Mutations in a nanobody against a Sinorhizobium protein

The target was an uncharacterized protein encoded in the cobS 5' region of Sinorhizobium sp. The site comprised a helix, the loop after it and an adjoining strand. All structures, and all gains, losses and ties in binding, were computed rather than measured.

Target sequence: MSLTETIEKKLIEAFHPERLEVINESHQHTGHQPGFDGTGESHMRVRIVSSAFAGMSRVARHRAINDLLKPELDAGLHALAVEPAAPGEPTRW

Starting nanobody: EVQLVESGGGLVQPGGSLRLSCAASGRISSIVAEAWYRQAPGKGRELVAGITSGGDTNYADSVKGRFTISRDNAKNTLYLQMNSLRPEDTAVYYCAAWSLGEVSGPPGVRPAIIYWGQGTLVTVSS

The two are predicted to dock like this:
């Protein structure tokens, strides 16, 4: 299972999201880490809409997602950008 | 593709019980999680109960202790047992299933795939 699929699965299981996009942005950062040629899975963006985020602050939402994905961050995921929203909130995506 | 068909809705008195079913067919081996959502008239859709492929469950606070989500893997059927029903439980209930998106060519956006049933109406009224 790829890192992208692992992240997608964990987010689905934790948040049952009504929208979820896991985006590999590694190609935009070629040369930032040894051994990466832009085809790896070093830089990820998560766009997620879930009722689990209703009533939560932006900080709490980011913390929840980072805590869930801490093993992936510890294992070498270089960067994770998160765009969390509750249902009905405007998104830029 | 995956098709989801709900059944079991109807009219019930407060304090009564109903069991909803959601039969899944098609490429169901890729499903990683399932859930029941509901939508009352004039309101947004809300998560009622979820279940993972590993069997972990979660519930909205408003239904904890009254509703039970379960799955029969042999029949590919998701259930929602609803007990102690209240008028505020009146809604169209939807079954939902998630599968992983496919990895596509050059880096790009690959949304998770969410399948929805057509819904079954539950009315709780005296």
């Amino acid at each position: 299972m790829s890192l992208t699929e692992t992240i997608e699965k964990k987010l689905i299981e934790a948040f049952h999201p009504e929208r979820l996009e896991v985006i590999n942005e590694s190609h935009q950062h070629t040369g930032h880490q040894p051994g990466f040629d832009g085809t790896g899975e070093s830089h990820m963006r998560v766009r997620i809409v879930s009722s689990a985020f209703a009533g939560m602050s932006r900080v709490a939402r980011h913390r929840a997602i980072n805590d869930l994905l801490k093993p992936e961050l510890d294992a070498g995921l270089h960067a994770l950008a998160v765009e969390p929203a509750a249902p009905g909130e405007p998104t830029r995506w | 593709e995956v098709q989801l068909v709900e059944s079991g809705g109807g009219l019930v008195q407060p304090g009564g019980s109903l069991r909803l079913s959601c039969a899944a067919s098609g490429r169901i081996s890729s499903i990683v999680a399932e859930a029941w959502y509901r939508q009352a008239p004039g309101k947004g859709r809300e998560l009622v109960a979820g279940i993972t492929s590993g069997g972990d469950t979660n519930y909205a606070d408003s239904v904890k202790g009254r509703f039970t989500i379960s799955r029969d893997n042999a029949k590919n059927t998701l259930y929602l047992q609803m007990n102690s029903l209240r008028p505020e439980d009146t809604a169209v209930y939807y079954c939902a299933a998630w599968s992983l998106g496919e990895v596509s060519g050059p880096p790009g956006v690959r949304p998770a795939i969410i399948y929805w049933g057509q819904g079954t109406l539950v009315t709780v009224s005296s």

Numbering was sequential along each chain, not by an antibody scheme. Initially, the nanobody's CDR1, CDR2 and framework surrounded target His16, while CDR3 lay along the helix and strand. Each mutant was made from and compared with the baseline, the best nanobody so far.

Proline in place of Leu100 was a predicted impairment. This CDR3 leucine had rested against Glu5, Glu8 and Lys9 of the target helix, whereas proline only grazed Glu8. Its compact ring probably could not cover the aliphatic stems of those side chains.

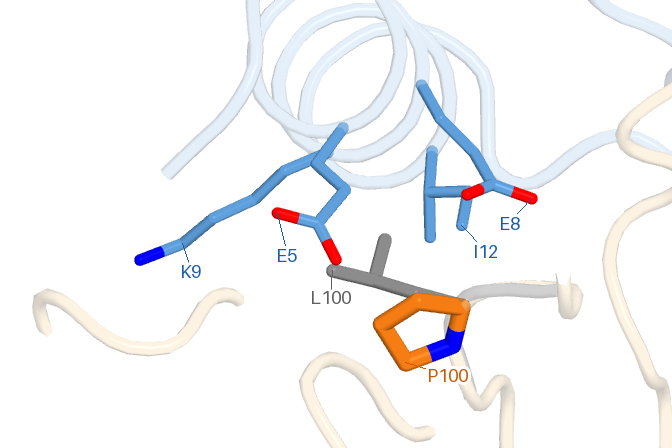
Proline (orange) in place of Leu100 (gray), with target Glu5, Glu8, Lys9 and Ile12 (blue). In every panel, a dashed line is a polar contact in that particular model; only those that persist from model to model count as bonds in the text.

With lysine in place of Asn58 and arginine in place of Pro107, modelled binding was tighter than the baseline's. In CDR2, Asn58 had merely brushed target His16, but lysine hydrogen-bonded to the backbone of Glu13 and Ala14, where carbonyls at the helix end would suit a positive group. CDR3 position 107 stayed marginally in contact with target Asn24 and His27. The contacts pointed to lysine, although neither mutation was tested alone. Both were carried forward.

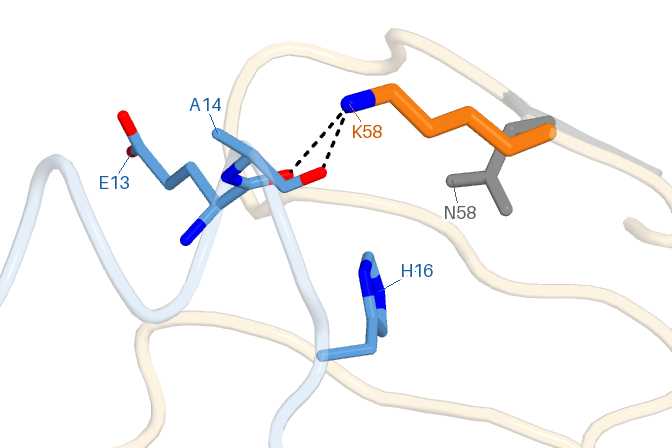
Lysine in place of Asn58, with target Glu13, Ala14 and His16.

Introducing histidine in place of Thr52 and asparagine in place of Arg110 was predicted to lower binding sharply. Thr52 had lain against target Glu13. Arg110 had contacted target Thr4, formed salt bridges with Glu5 and Glu8, and paired backbones with Val22. The mutant could not be placed reliably, so lost charge pairing was only a possible cause.

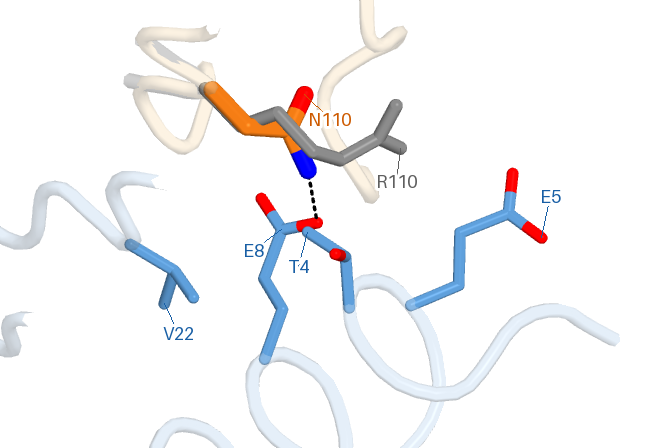
Asparagine in place of Arg110, with target Thr4, Glu5, Glu8 and Val22.

Lysine in place of Leu100 was a large computed impairment. Leucine's packing on the helix shrank to a light touch on target Glu8, and CDR1 lost contacts with target Lys9 and His16. Despite the nearby glutamates, this position appeared to need hydrophobic coverage more than positive charge.

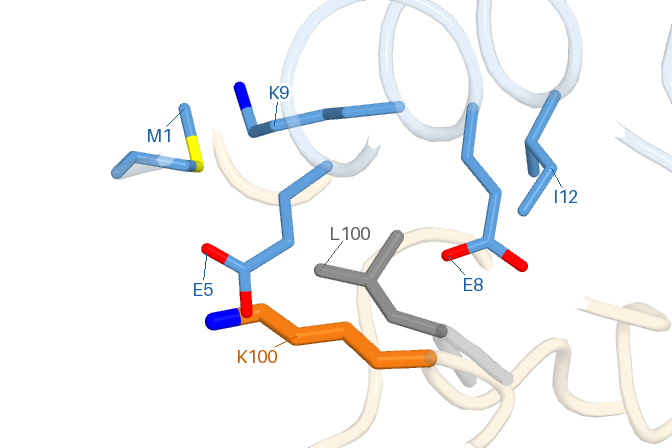
Lysine in place of Leu100, with target Glu5, Glu8, Lys9 and Ile12.

With isoleucine in place of Ser104 and threonine in place of Val109, predicted binding was about the same as the baseline's. Neither residue at CDR3 position 104 engaged the target steadily, and threonine, similar in shape to valine, retained the packing against target Glu21 and Ile23. Neither mutation was kept.

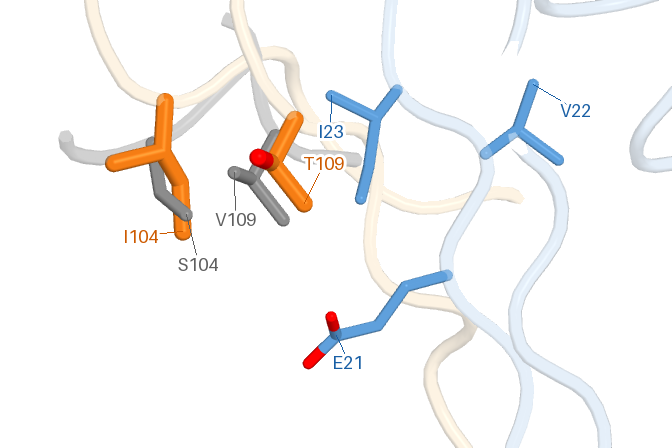
Threonine in place of Val109 and isoleucine in place of Ser104, with target Glu21, Val22 and Ile23.

Introducing methionine in place of Glu34 and proline in place of Leu100 was expected to lower binding greatly. In CDR1, position 34 kept its backbone hydrogen bond to target His16. Proline again gave up the helix packing, and nanobody Arg110 lost its salt bridge to target Glu5. The drop exceeded that for proline alone, but the baseline had changed, leaving methionine's share uncertain.

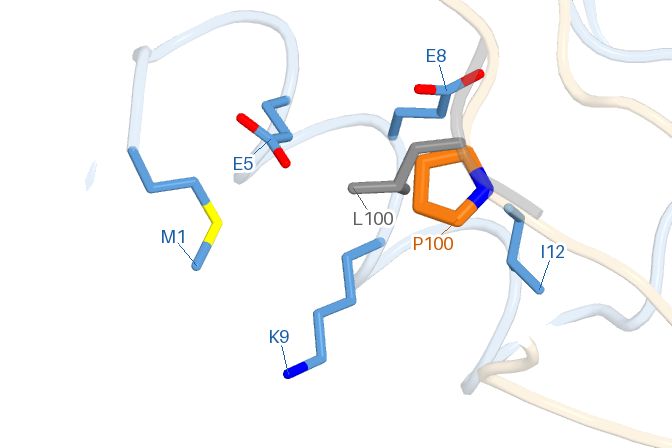
Proline in place of Leu100, with target Glu5, Glu8, Lys9 and Ile12.

Aspartate in place of Ala112 was a severe predicted impairment. This CDR3 alanine had nestled against target Leu20, its backbone hydrogen-bonded to both Leu20 and Glu8. No dependable binding geometry emerged for the mutant, suggesting that a larger, charged side chain did not fit this close approach.

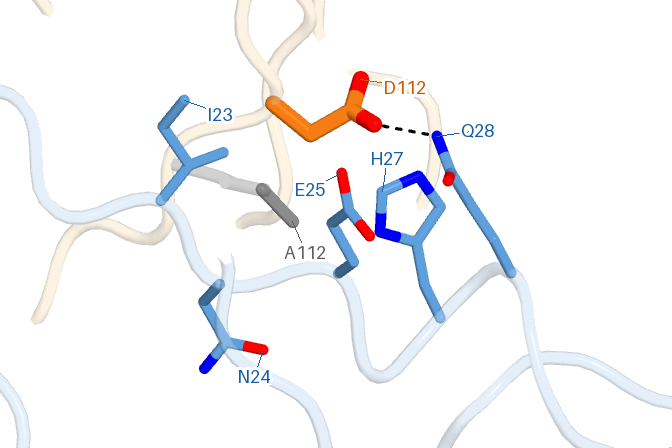
Aspartate in place of Ala112, with the baseline overlaid on the mutant's pose, beside target Ile23, Asn24, Glu25, His27 and Gln28.

With asparagine in place of Pro111 and tryptophan in place of Ala112, modelled binding was far looser. Pro111 had only skimmed target Glu8, Leu20 and Glu21, whereas Ala112 had sat directly against the strand. Crowding by tryptophan was plausible, but the mutant's placement was uncertain and the two effects could not be separated.

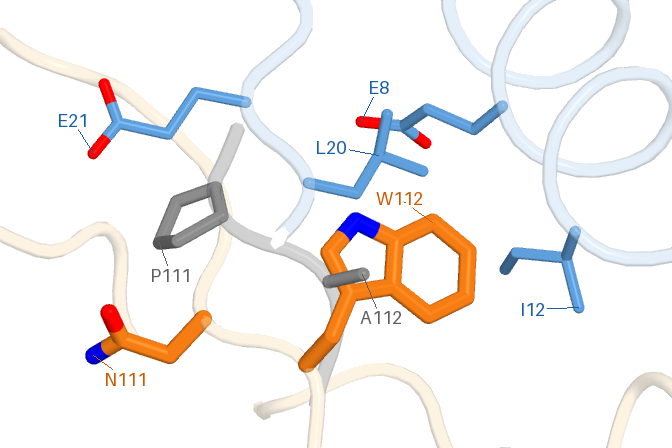
Tryptophan in place of Ala112 and asparagine in place of Pro111, with target Glu8, Ile12, Leu20 and Glu21.

Introducing glutamine in place of Gly50 and tyrosine in place of Leu100 was predicted to weaken binding greatly. Gly50 in CDR2 had just reached target His16, and Leu100 had covered the helix. Both replacements added bulk, but without a trustworthy model of the complex, neither could be singled out.

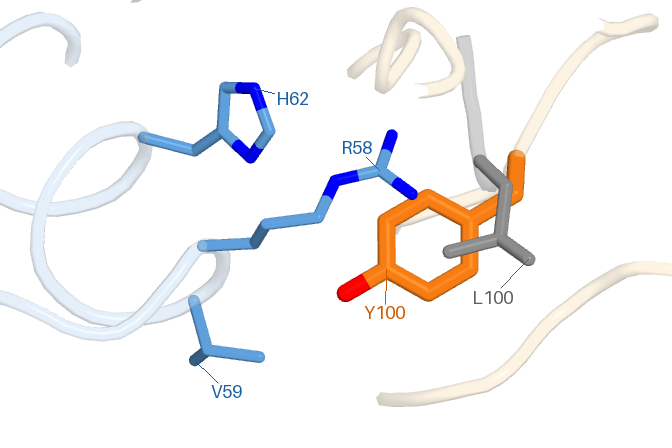
Tyrosine in place of Leu100, with the baseline overlaid on the mutant's pose, beside target Arg58, Val59 and His62.

Glutamate in place of Val103, threonine in place of Val109 and arginine in place of Pro111 together gave a computed improvement. Position 103 made no stable target contact before or after, and position 109 kept its packing on target Ile23 but not Glu21. Arginine lay along Glu21 and formed a salt bridge with it, where proline had scarcely made contact. That charge pair was the likeliest explanation, and all three mutations entered the baseline.

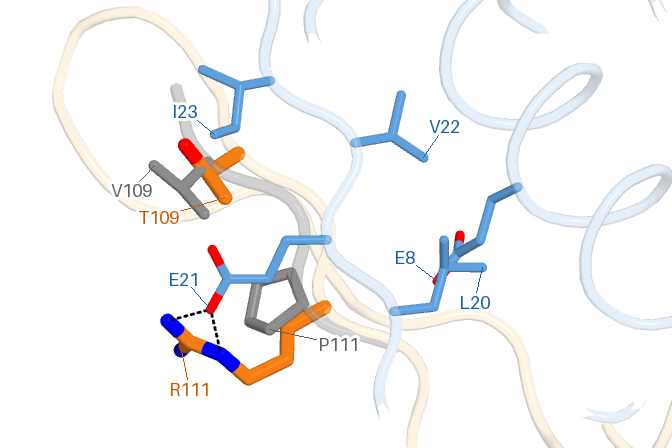
Threonine in place of Val109 and arginine in place of Pro111, with target Glu8, Leu20, Glu21 and Ile23.

With asparagine in place of Thr52, predicted binding was slightly tighter. Asparagine preserved the packing against target Glu13 and added a hydrogen bond to its backbone, perhaps because the amide reached farther than threonine's hydroxyl. Nanobody Ser53 also gained a hydrogen bond to Glu13. The mutation was retained.

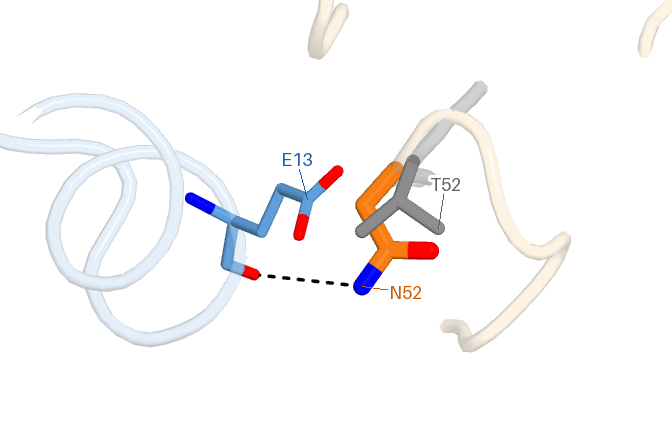
Asparagine in place of Thr52, with target Glu13.

Introducing proline in place of Arg111 was expected to lower binding sharply. The reversion removed the salt bridge and packing at target Glu21, and hydrogen bonds from nanobody Tyr37 and Asn52 also disappeared. As a single mutation, it supported Arg111 as a major contributor to the earlier triple mutant's gain.

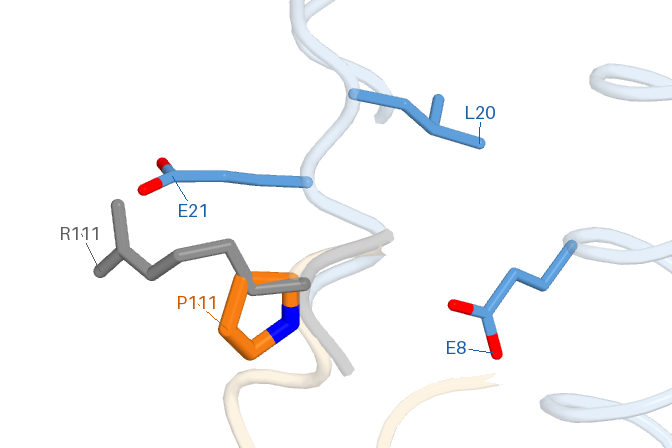
Proline in place of Arg111, with target Glu8, Leu20 and Glu21.

Glutamine in place of Ser99, isoleucine in place of Arg107 and threonine in place of Arg111 amounted to a predicted impairment. Position 99 lost faint contacts with target Glu8 and Ile12, position 107 loosened against His27, and the short, neutral threonine could not replace the salt bridge to Glu21. Any of these CDR3 losses could have contributed.

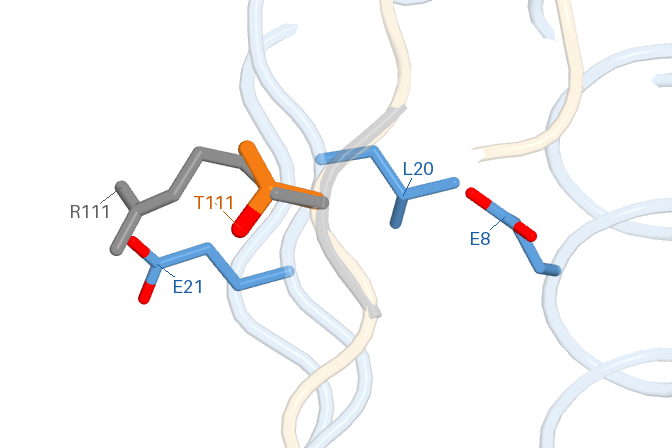
Threonine in place of Arg111, with target Glu8, Leu20 and Glu21.

With asparagine in place of Gly108 and threonine in place of Arg110, computed binding was looser. Position 108 lost its backbone hydrogen bond with target Asn24, possibly because the loop relied on glycine's flexibility. Threonine kept the backbone pairing with target Val22 but lacked arginine's packing on Thr4 and Glu5 and its salt bridge to Glu8.

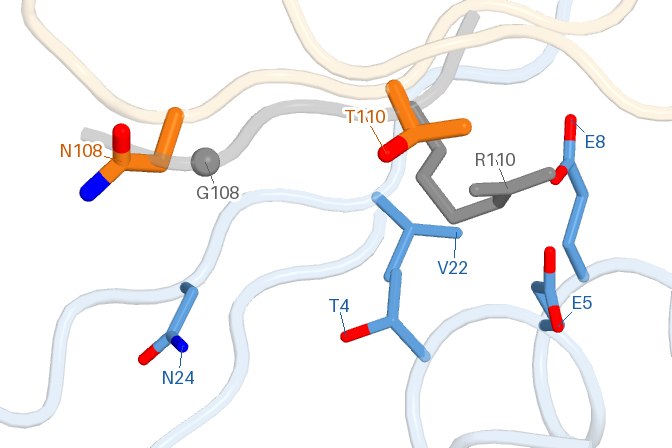
Threonine in place of Arg110 and asparagine in place of Gly108, with target Thr4, Glu5, Glu8, Val22 and Asn24.

Introducing asparagine in place of Lys58 and proline in place of Arg111 was predicted to reduce binding greatly. Asparagine hydrogen-bonded to target His16 but lacked lysine's bond to the Ala14 backbone, and the Glu21 salt bridge was again absent. Proline alone had caused a large drop, so the cost at position 58 remained unresolved.

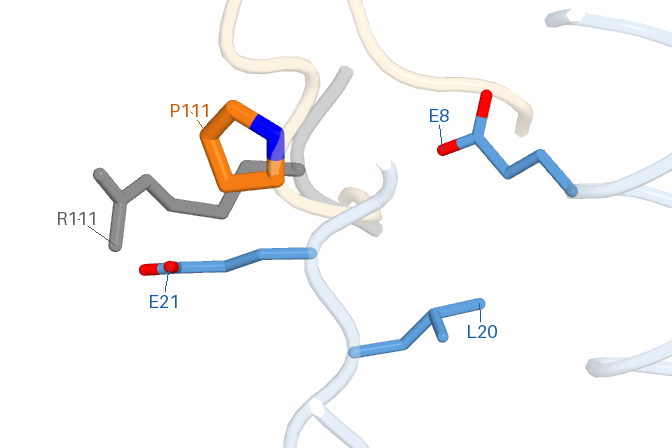
Proline in place of Arg111, with target Glu8, Leu20 and Glu21.

Arginine in place of Ala112 was a large modelled impairment. It reached target Arg19 and the backbone of Glu18, but alanine's backbone pairing with Leu20 was lost, as was that between nanobody Gly108 and target Asn24. The long side chain probably pushed CDR3 out of alignment with the strand, consistent with the other larger residues tried here.

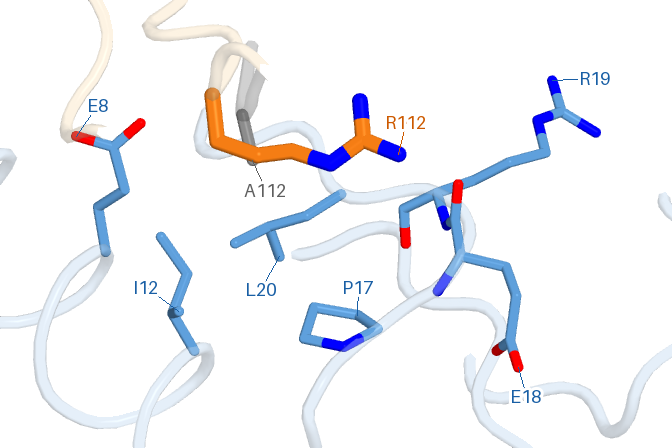
Arginine in place of Ala112, with target Glu8, Ile12, Glu18, Arg19 and Leu20.

With histidine in place of both Gly50 and Asn52, and asparagine in place of Ile114, predicted binding was much looser. The original residues had respectively grazed target His16, hydrogen-bonded to Glu13 and leaned on Glu18. Two rings may have crowded CDR2, but the modelled complex was too uncertain to show a cause.

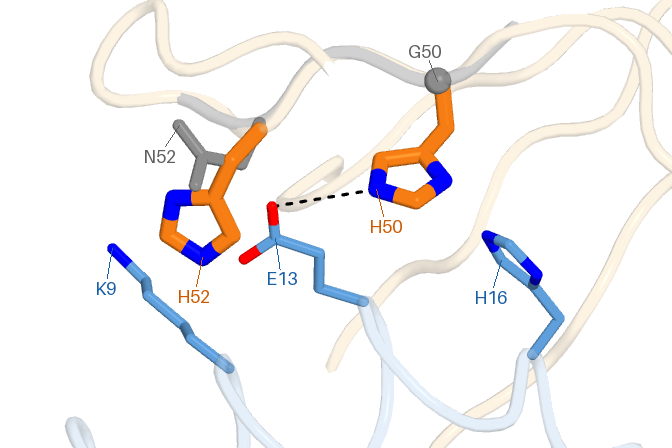
Histidine in place of Gly50 and Asn52, with the baseline overlaid on the mutant's pose, beside target Lys9, Glu13 and His16.

The best design carried Asn52, Lys58, Glu103, Arg107, Thr109 and Arg111. It was predicted to bind far better than the starting nanobody, and its interface was modelled with confidence.

Final nanobody: EVQLVESGGGLVQPGGSLRLSCAASGRISSIVAEAWYRQAPGKGRELVAGINSGGDTKYADSVKGRFTISRDNAKNTLYLQMNSLRPEDTAVYYCAAWSLGEESGPRGTRRAIIYWGQGTLVTVSS

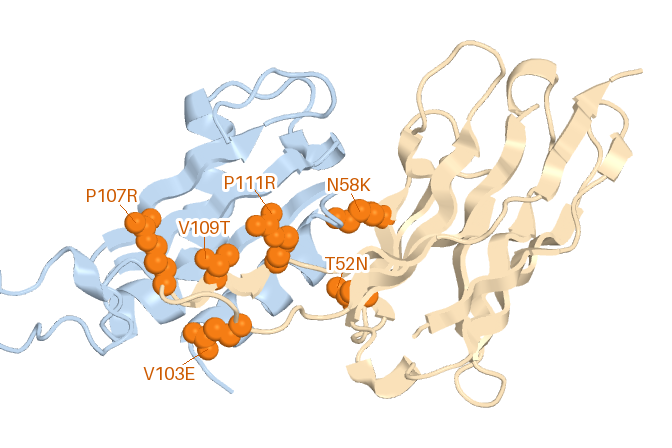
The final complex, with the target pale blue, the nanobody pale orange and the side chains that differ from the start as orange spheres.

Overall, the predictions favored a CDR3 whose backbone paired with target Asn24, Val22 and Leu20 through Gly108, Arg110 and a small Ala112. They favored long, positive side chains at nanobody positions 110 and 111, facing target Glu8 and Glu21, and hydrophobic leucine at 100 against the helix. At the helix end, the hydrogen-bond donors Asn52 and Lys58 suited the target backbone, although lysine's effect was never isolated. Nanobody Trp98 covered target Ile12, His16 and Pro17 but was not varied. The predictions argued against enlarging Ala112, replacing Leu100 with proline or lysine, or removing Arg111, and, from combined mutations only, against removing Arg110 or placing bulky residues at 50 or histidine at 52.